A nanobody against a bacterial MarR-type protein

The surface that this nanobody covers is largely helical, with alanines and other nonpolar side chains lying among polar and charged ones. It belongs to the target, a bacterial HTH marR-type domain-containing protein. All structures and binding outcomes here are computed, and none comes from an experiment.

Target sequence: MPTQEPIGLLVAVVRRRIKQAVSTMVREHDLSPQQFWTLVAIAKHEGVSLRELAELQRMDQPTACRVVAALARRRLVHSGADPADRRRSRLVLTPSGRSLAERLAPIAAAVRSAVEAGLTPSERTAVVAGLRKVIANLENSQVGSAKGSPLPGIDNR

Starting nanobody: QVQLVESGGGLVQAGGSLRLSCAASGFTLIILLEGWYRQAPGKEREFVAAIVVGDGSTYYADSVKGRFTISRDNAKNTVYLQMNSLKPEDTAVYYCAVHVYVPGGRGGSAIYWGQGTQVTVSS

Modelled complex:
Amino acid sequence: MPTQEPIGLLVAVVRRRIKQAVSTMVREHDLSPQQFWTLVAIAKHEGVSLRELAELQRMDQPTACRVVAALARRRLVHSGADPADRRRSRLVLTPSGRSLAERLAPIAAAVRSAVEAGLTPSERTAVVAGLRKVIANLENSQVGSAKGSPLPGIDNR
Amino acid sequence: QVQLVESGGGLVQAGGSLRLSCAASGFTLIILLEGWYRQAPGKEREFVAAIVVGDGSTYYADSVKGRFTISRDNAKNTVYLQMNSLKPEDTAVYYCAVHVYVPGGRGGSAIYWGQGTQVTVSS
Repeated sequence: MPTQEPIGLLVAVVRRRIKQAVSTMVREHDLSPQQFWTLVAIAKHEGVSLRELAELQRMDQPTACRVVAALARRRLVHSGADPADRRRSRLVLTPSGRSLAERLAPIAAAVRSAVEAGLTPSERTAVVAGLRKVIANLENSQVGSAKGSPLPGIDNR
Repeated sequence: QVQLVESGGGLVQAGGSLRLSCAASGFTLIILLEGWYRQAPGKEREFVAAIVVGDGSTYYADSVKGRFTISRDNAKNTVYLQMNSLKPEDTAVYYCAVHVYVPGGRGGSAIYWGQGTQVTVSS
């Protein structure tokens, strides 16, 4: 009987391999992979709030705050007042942050291309749709399969 | 290690054109991204242009958009930079950089740099 790998294992391996590739590509810029993806996201969505950035990156607010603070300490990003609502802060790139983002955009594209290499259009569509369902299941039922108790006497190792 | 051979640099009058080439040789690797960078005396190395091998998308620094075109010959593993409407500010050593996939191990990728080719634009 062929062995079927769990989706969770495959996702973890894919995540680790992507992180490894990104680390090498951005090392000359003294960026962590998380800082890299966050800076690229801010460049694509300039004017986004911290909360909105956290949602885009699917990270918790404290983590988003720490990553943005690290980028700000390097003078790559800063908060500006929202012209439409001065109580809101908007994340913008500094001139040096914009220059760095120019260099990082092709790296982000290359990583995406490498991940998708060899996938047919239908395979790509199926993978994206499947992963979105998995994400929705975990976000909508955070106590679901991972935290649910099995029925007594049912153990499916 | 990938060997990168840049060519096509030289001296040109302002308004002129040059075409740079960067050929990868020595062994076969999966090339993910190829790019051109430049460094003028007393300045940091700056990004010029890049092409993603897998989908052909191109990226340019704002300072060269509309004047420079990056392209690639996949059969020859060679990337080109067509530089038109050259300005004295484009004077620099131009470096080819190649990101390759390194299967297994600790890396996942590696970056190789060429030796550089001088481009001088006289006013």

Residues are numbered sequentially along each chain, not by an antibody scheme. Each mutant is built from the best design so far, called the parent, and compared with it.

1. What happens with L33F and G54S together? The binder's Leu33, in CDR1, rests against the target's Pro106, Ile107 and Ala110, while Gly54 in CDR2 grazes the target's Ser113. Prediction: The mutant comes out far behind and is discarded. No reliable complex emerges. A phenyl ring may be too bulky for the leucine's place, but either change could be responsible.

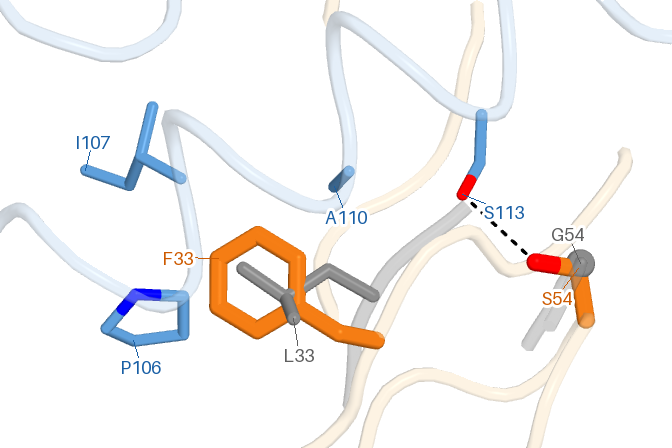
L33F and G54S near the target's Pro106, Ile107, Ala110 and Ser113, with old side chains gray, new ones orange and target residues blue. In every panel, a dashed line is a polar contact in that particular model; the description keeps to bonds found in a majority of the models.

2. What does G107M do to a CDR3 glycine that only brushes the target's Gln20? Prediction: The two designs are about equally likely to bind, by the model, and the parent stays. Met107 makes a backbone hydrogen bond to the target's Thr24, with no evident net benefit.

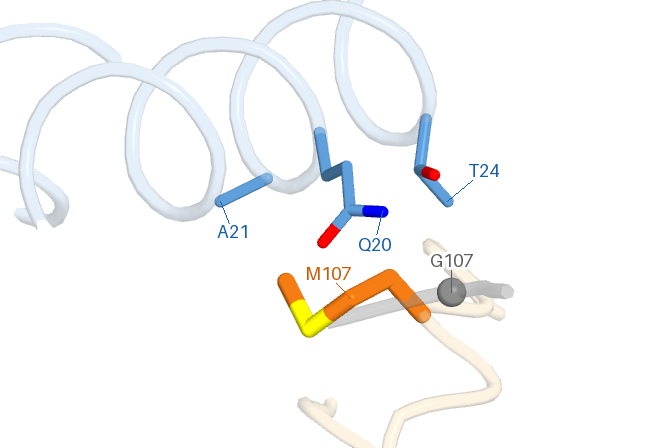
G107M beside the target's Gln20, Ala21 and Thr24.

3. How do V52I and S109H fare? Val52 in CDR2 lies against the target's Ala109 and Ala110. The binder's Ser109, in CDR3, hydrogen-bonds to the backbone of the target's Ala21 and contacts its Met25. Prediction: The pair underperforms in silico and is dropped. The model cannot place the binder with confidence. Both side chains grow, so crowding at either site is plausible.

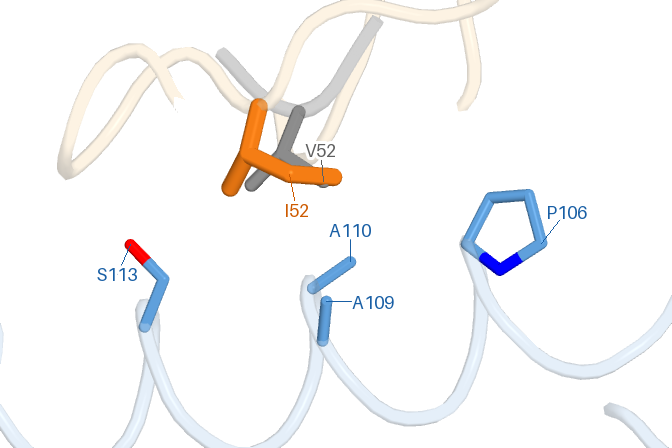
V52I with the target's Pro106, Ala109, Ala110 and Ser113.

4. What follows from L32D with H99F? Leu32 in CDR1 lightly touches the target's Ala110 and Ala114, and His99 in CDR3 leans on the target's Met25. Prediction: The calculation strongly disfavors this mutant, so the parent remains. No dependable pose is found. A carboxylate beside alanines could be costly, as could losing histidine's polar atoms, and the two effects cannot be separated.

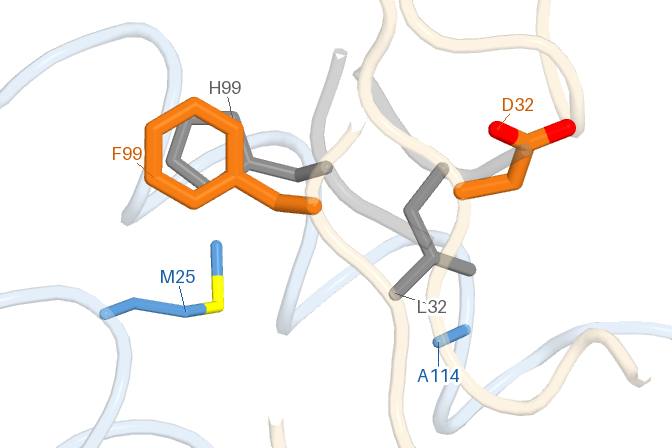
H99F and L32D near the target's Met25 and Ala114.

5. Suppose L33K is paired with S109F? The leucine sits against the target's Pro106, Ile107 and Ala110, and the serine meets its Ala21 backbone and Met25. Prediction: Binding is far less likely, by the model, and neither change is kept. The binder's placement becomes uncertain. Lysine would bring charge to a nonpolar patch and phenylalanine would remove a hydrogen-bonding hydroxyl, so both are suspects.

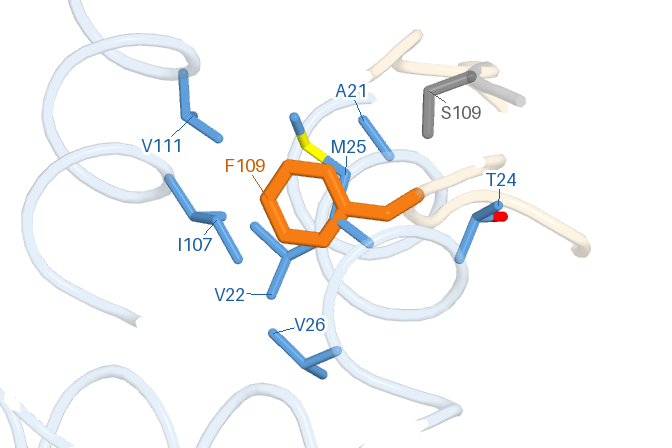
S109F laid onto the parent's pose, among target residues including Ala21, Thr24 and Met25.

6. What is the effect of Y59L, where a CDR2 tyrosine covers the target's Ala105, Pro106 and Ala109? Prediction: Leucine comes out behind, and tyrosine stays. Leu59 only skims those residues, and the binder shifts. Its Leu32 gains contacts with the target's Ala110 and Ser113, but its Phe47 leaves the target's Glu102 and Arg103, and its Ala50 leaves the target's Pro106. The broad ring probably helps seat this side of the interface.

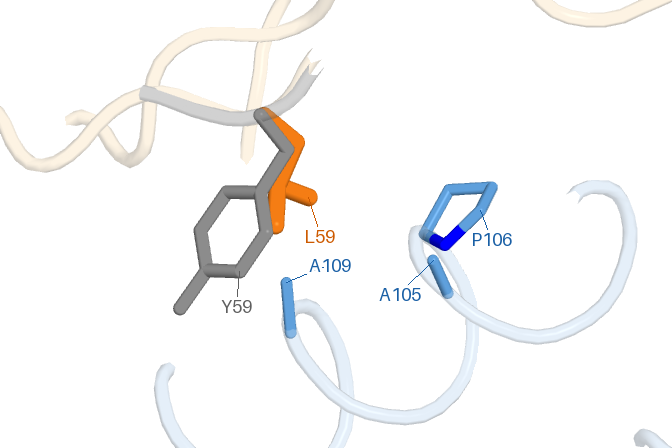
Y59L at the target's Ala105, Pro106 and Ala109, with the parent laid onto the new pose.

7. What about V52K, at the valine facing the target's Ala109 and Ala110? Prediction: It underperforms badly in silico and is set aside. No credible complex forms. Two alanines offer nothing to balance a charge, and a long side chain probably fits poorly where compact valine sat.

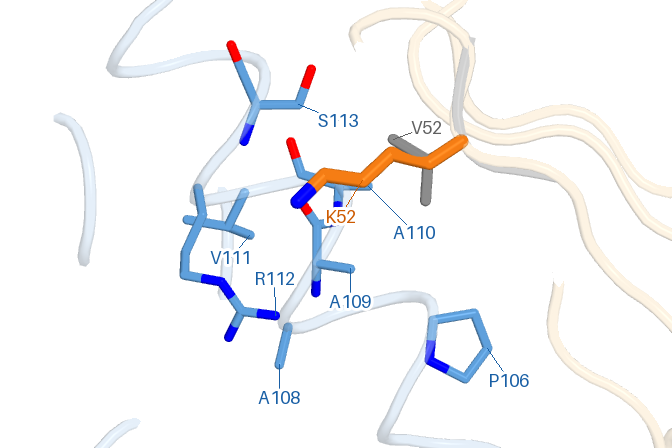
V52K laid onto the parent's pose, near target residues including Ala109, Ala110 and Arg112.

8. Where do L29S and G107R lead? Leu29 in CDR1 has no lasting target contact, and the binder's Gly107 just reaches the target's Gln20. Prediction: The calculation favors the mutant, which becomes the parent. Ser29 makes no steady contact either. Arg107 forms a backbone hydrogen bond to the target's Thr24 but sits near its like-charged Arg27. Methionine made such a bond without benefit, so the contacts do not explain the gain, and neither change can claim it alone.

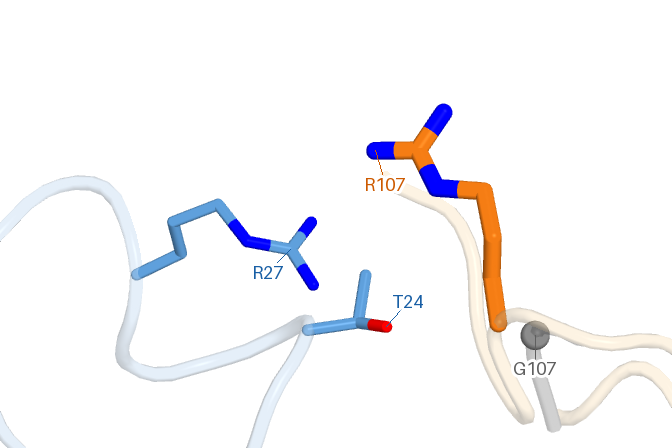
G107R with the target's Thr24 and Arg27.

9. How does D55K combine with S109F? Asp55 in CDR2 grazes the target's Ser113, while the binder's Ser109 hydrogen-bonds to the target's Ala21 backbone and touches that residue and Met25. Prediction: This mutant comes out behind and is not kept. Lys55 forms a salt bridge with the target's Glu116, and Phe109 contacts its Ala21, Thr24, Met25 and Ala114. The binder's His99 gains contact with the target's Met25, but the serine's hydrogen bond is gone and Val52 loses the target's Ala110. Those losses may outweigh the additions.

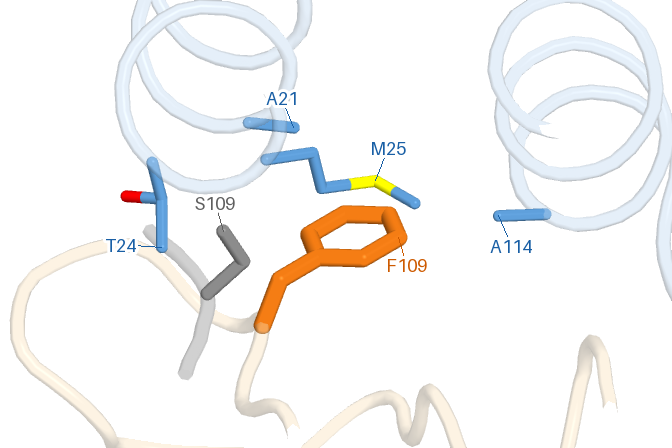
S109F against the target's Ala21, Thr24, Met25 and Ala114.

10. What does G54Q do by itself, at the glycine bordering the target's Ser113? Prediction: Glutamine outperforms glycine in silico and is carried forward. Gln54 lies against the target's Ser113 and Ala117. The binder's Asp55 now hydrogen-bonds to that serine, and its His99 gains contact with the target's Met25. The longer side chain probably extends the interface and steadies its neighbor.

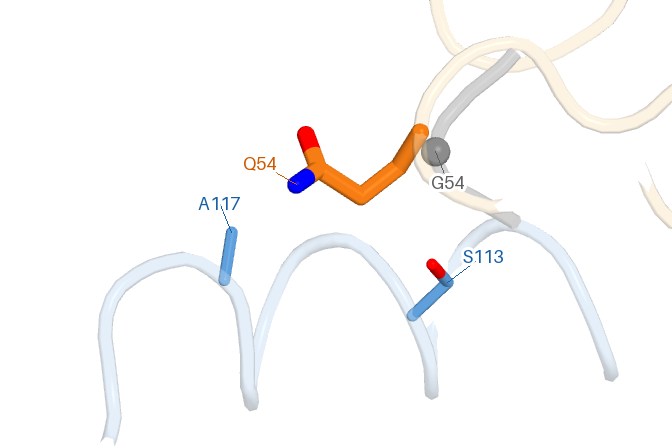
G54Q beside the target's Ser113 and Ala117.

11. What comes of D55L and Y101P? Asp55 holds the hydrogen bond to the target's Ser113, and Tyr101 in CDR3 spans the target's Arg17, Gln20 and Ala21. Prediction: The mutant is much less likely to bind, by the model, and the parent stands. No trustworthy pose appears. Leucine cannot make that side-chain bond, and proline removes the aromatic surface while constraining the loop. Either could account for the result.

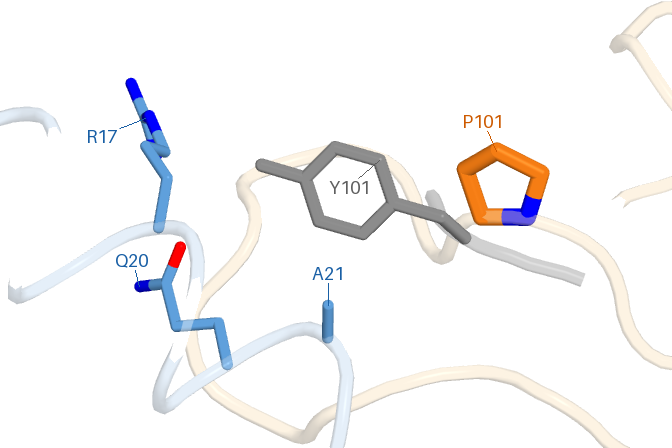
Y101P laid onto the parent's pose, by the target's Arg17, Gln20 and Ala21.

12. How do H99Y and G105A compare with the parent? His99 contacts the target's Met25 and Ile107, while Gly105, also in CDR3, has no steady partner. Prediction: The pair comes out ahead and forms the new parent. Tyr99 keeps both contacts, adds the target's Thr24 and hydrogen-bonds to its Ala21 backbone. The binder's Ala105 brushes the target's Gln20, which Tyr101 gives up. Tyrosine's ring and hydroxyl, the latter absent from the earlier phenylalanine, offer a plausible reason, though alanine may contribute too.

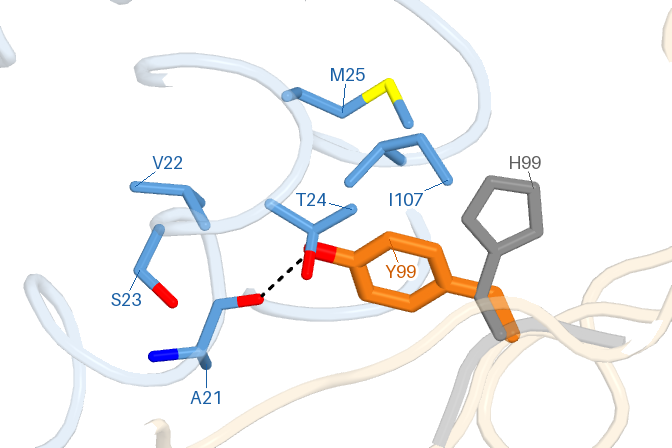
H99Y among target residues including Ala21, Thr24, Met25 and Ile107.

13. What happens with L32I, where leucine lightly meets the target's Ala110, Val111 and Ala114? Prediction: The isomer is heavily disfavored by the calculation, and leucine is retained. Ile32 settles against the target's Ala110, Tyr99 loses the target's Thr24, and the binder's Arg107 is no longer near the target's Arg27. Branching closer to the backbone may disturb the loops, but these contacts hardly explain so large a drop.

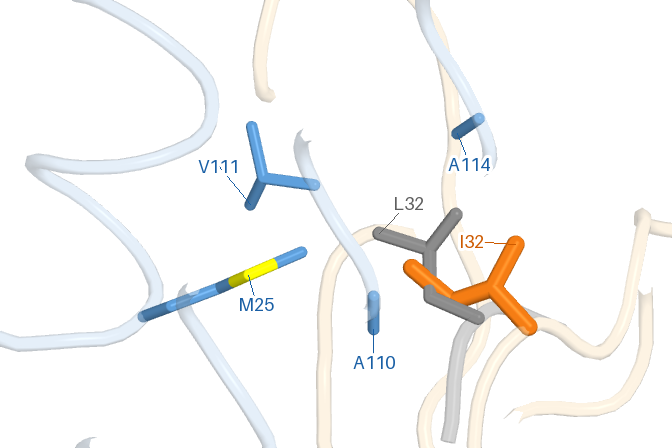
L32I near the target's Met25, Ala110, Val111 and Ala114.

14. What does V102Y bring to a CDR3 position with no steady target contact? Prediction: Mutant and parent come out roughly level, so valine stays. Tyr102 finds no lasting partner either, although the binder's Tyr101 regains the target's Gln20. This position seems to lie outside the interface.

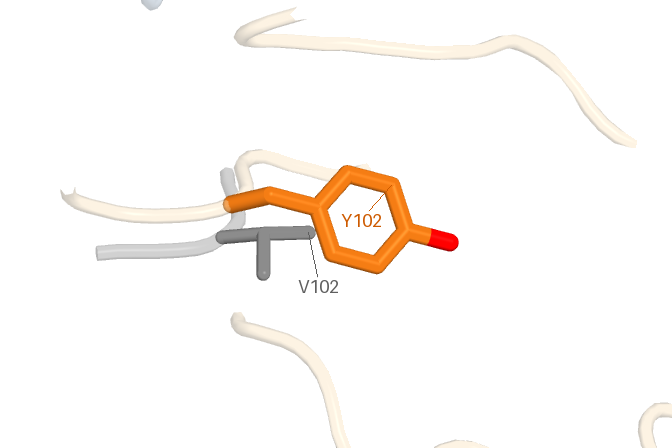
V102Y, with no target residue close enough to be drawn.

15. And Y101Q, at the tyrosine resting on the target's Arg17 and Ala21? Prediction: The mutant falls far behind and is dropped. Gln101 holds no steady contact. The binder's Leu33 also loses the target's Ile107 and Ala110, and Tyr99 loses its bond to the target's Ala21. The ring appears to brace contacts well beyond its own.

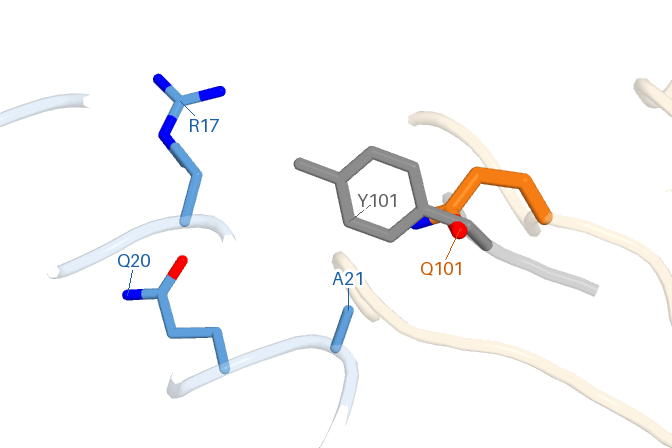
Y101Q beside the target's Arg17, Gln20 and Ala21.

The best design overall is mutant 12, carrying L29S, G54Q, H99Y, G105A and G107R. It comes out far ahead of the start in the prediction, with a confidently modelled interface.

Final nanobody: QVQLVESGGGLVQAGGSLRLSCAASGFTSIILLEGWYRQAPGKEREFVAAIVVQDGSTYYADSVKGRFTISRDNAKNTVYLQMNSLKPEDTAVYYCAVYVYVPGARRGSAIYWGQGTQVTVSS

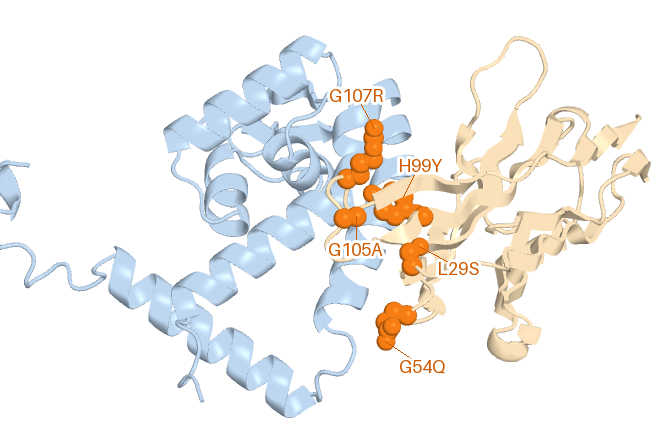
The whole final complex, with the target pale blue, the binder pale orange and side chains that differ from the start as orange spheres.

What does this target want from a binder? The predictions favor nonpolar cover over its Pro106, Ile107, Ala109 and Ala110, supplied by the binder's Leu33, Phe47, Ala50, compact Val52 and aromatic Tyr59, with leucine at neighboring position 32. Beside the target's Ser113, they favor glutamine at binder position 54, with Asp55 as a hydrogen-bond partner.

Along the target's Arg17 to Met25, the favored design offers aromatic Tyr101, the ring and hydroxyl of Tyr99, and a small Ser109 that hydrogen-bonds to several target residues. Support for the binder's Leu33, Asp55, Tyr99 and Ser109 is less direct, because these positions were only changed in pairs.

The calculations argue against lysine at binder position 52, isoleucine at 32, and trading the rings at 59 and 101 for leucine and glutamine, respectively. More tentatively, they disfavor bulk at 33 or 109 and charge at 32 or 33.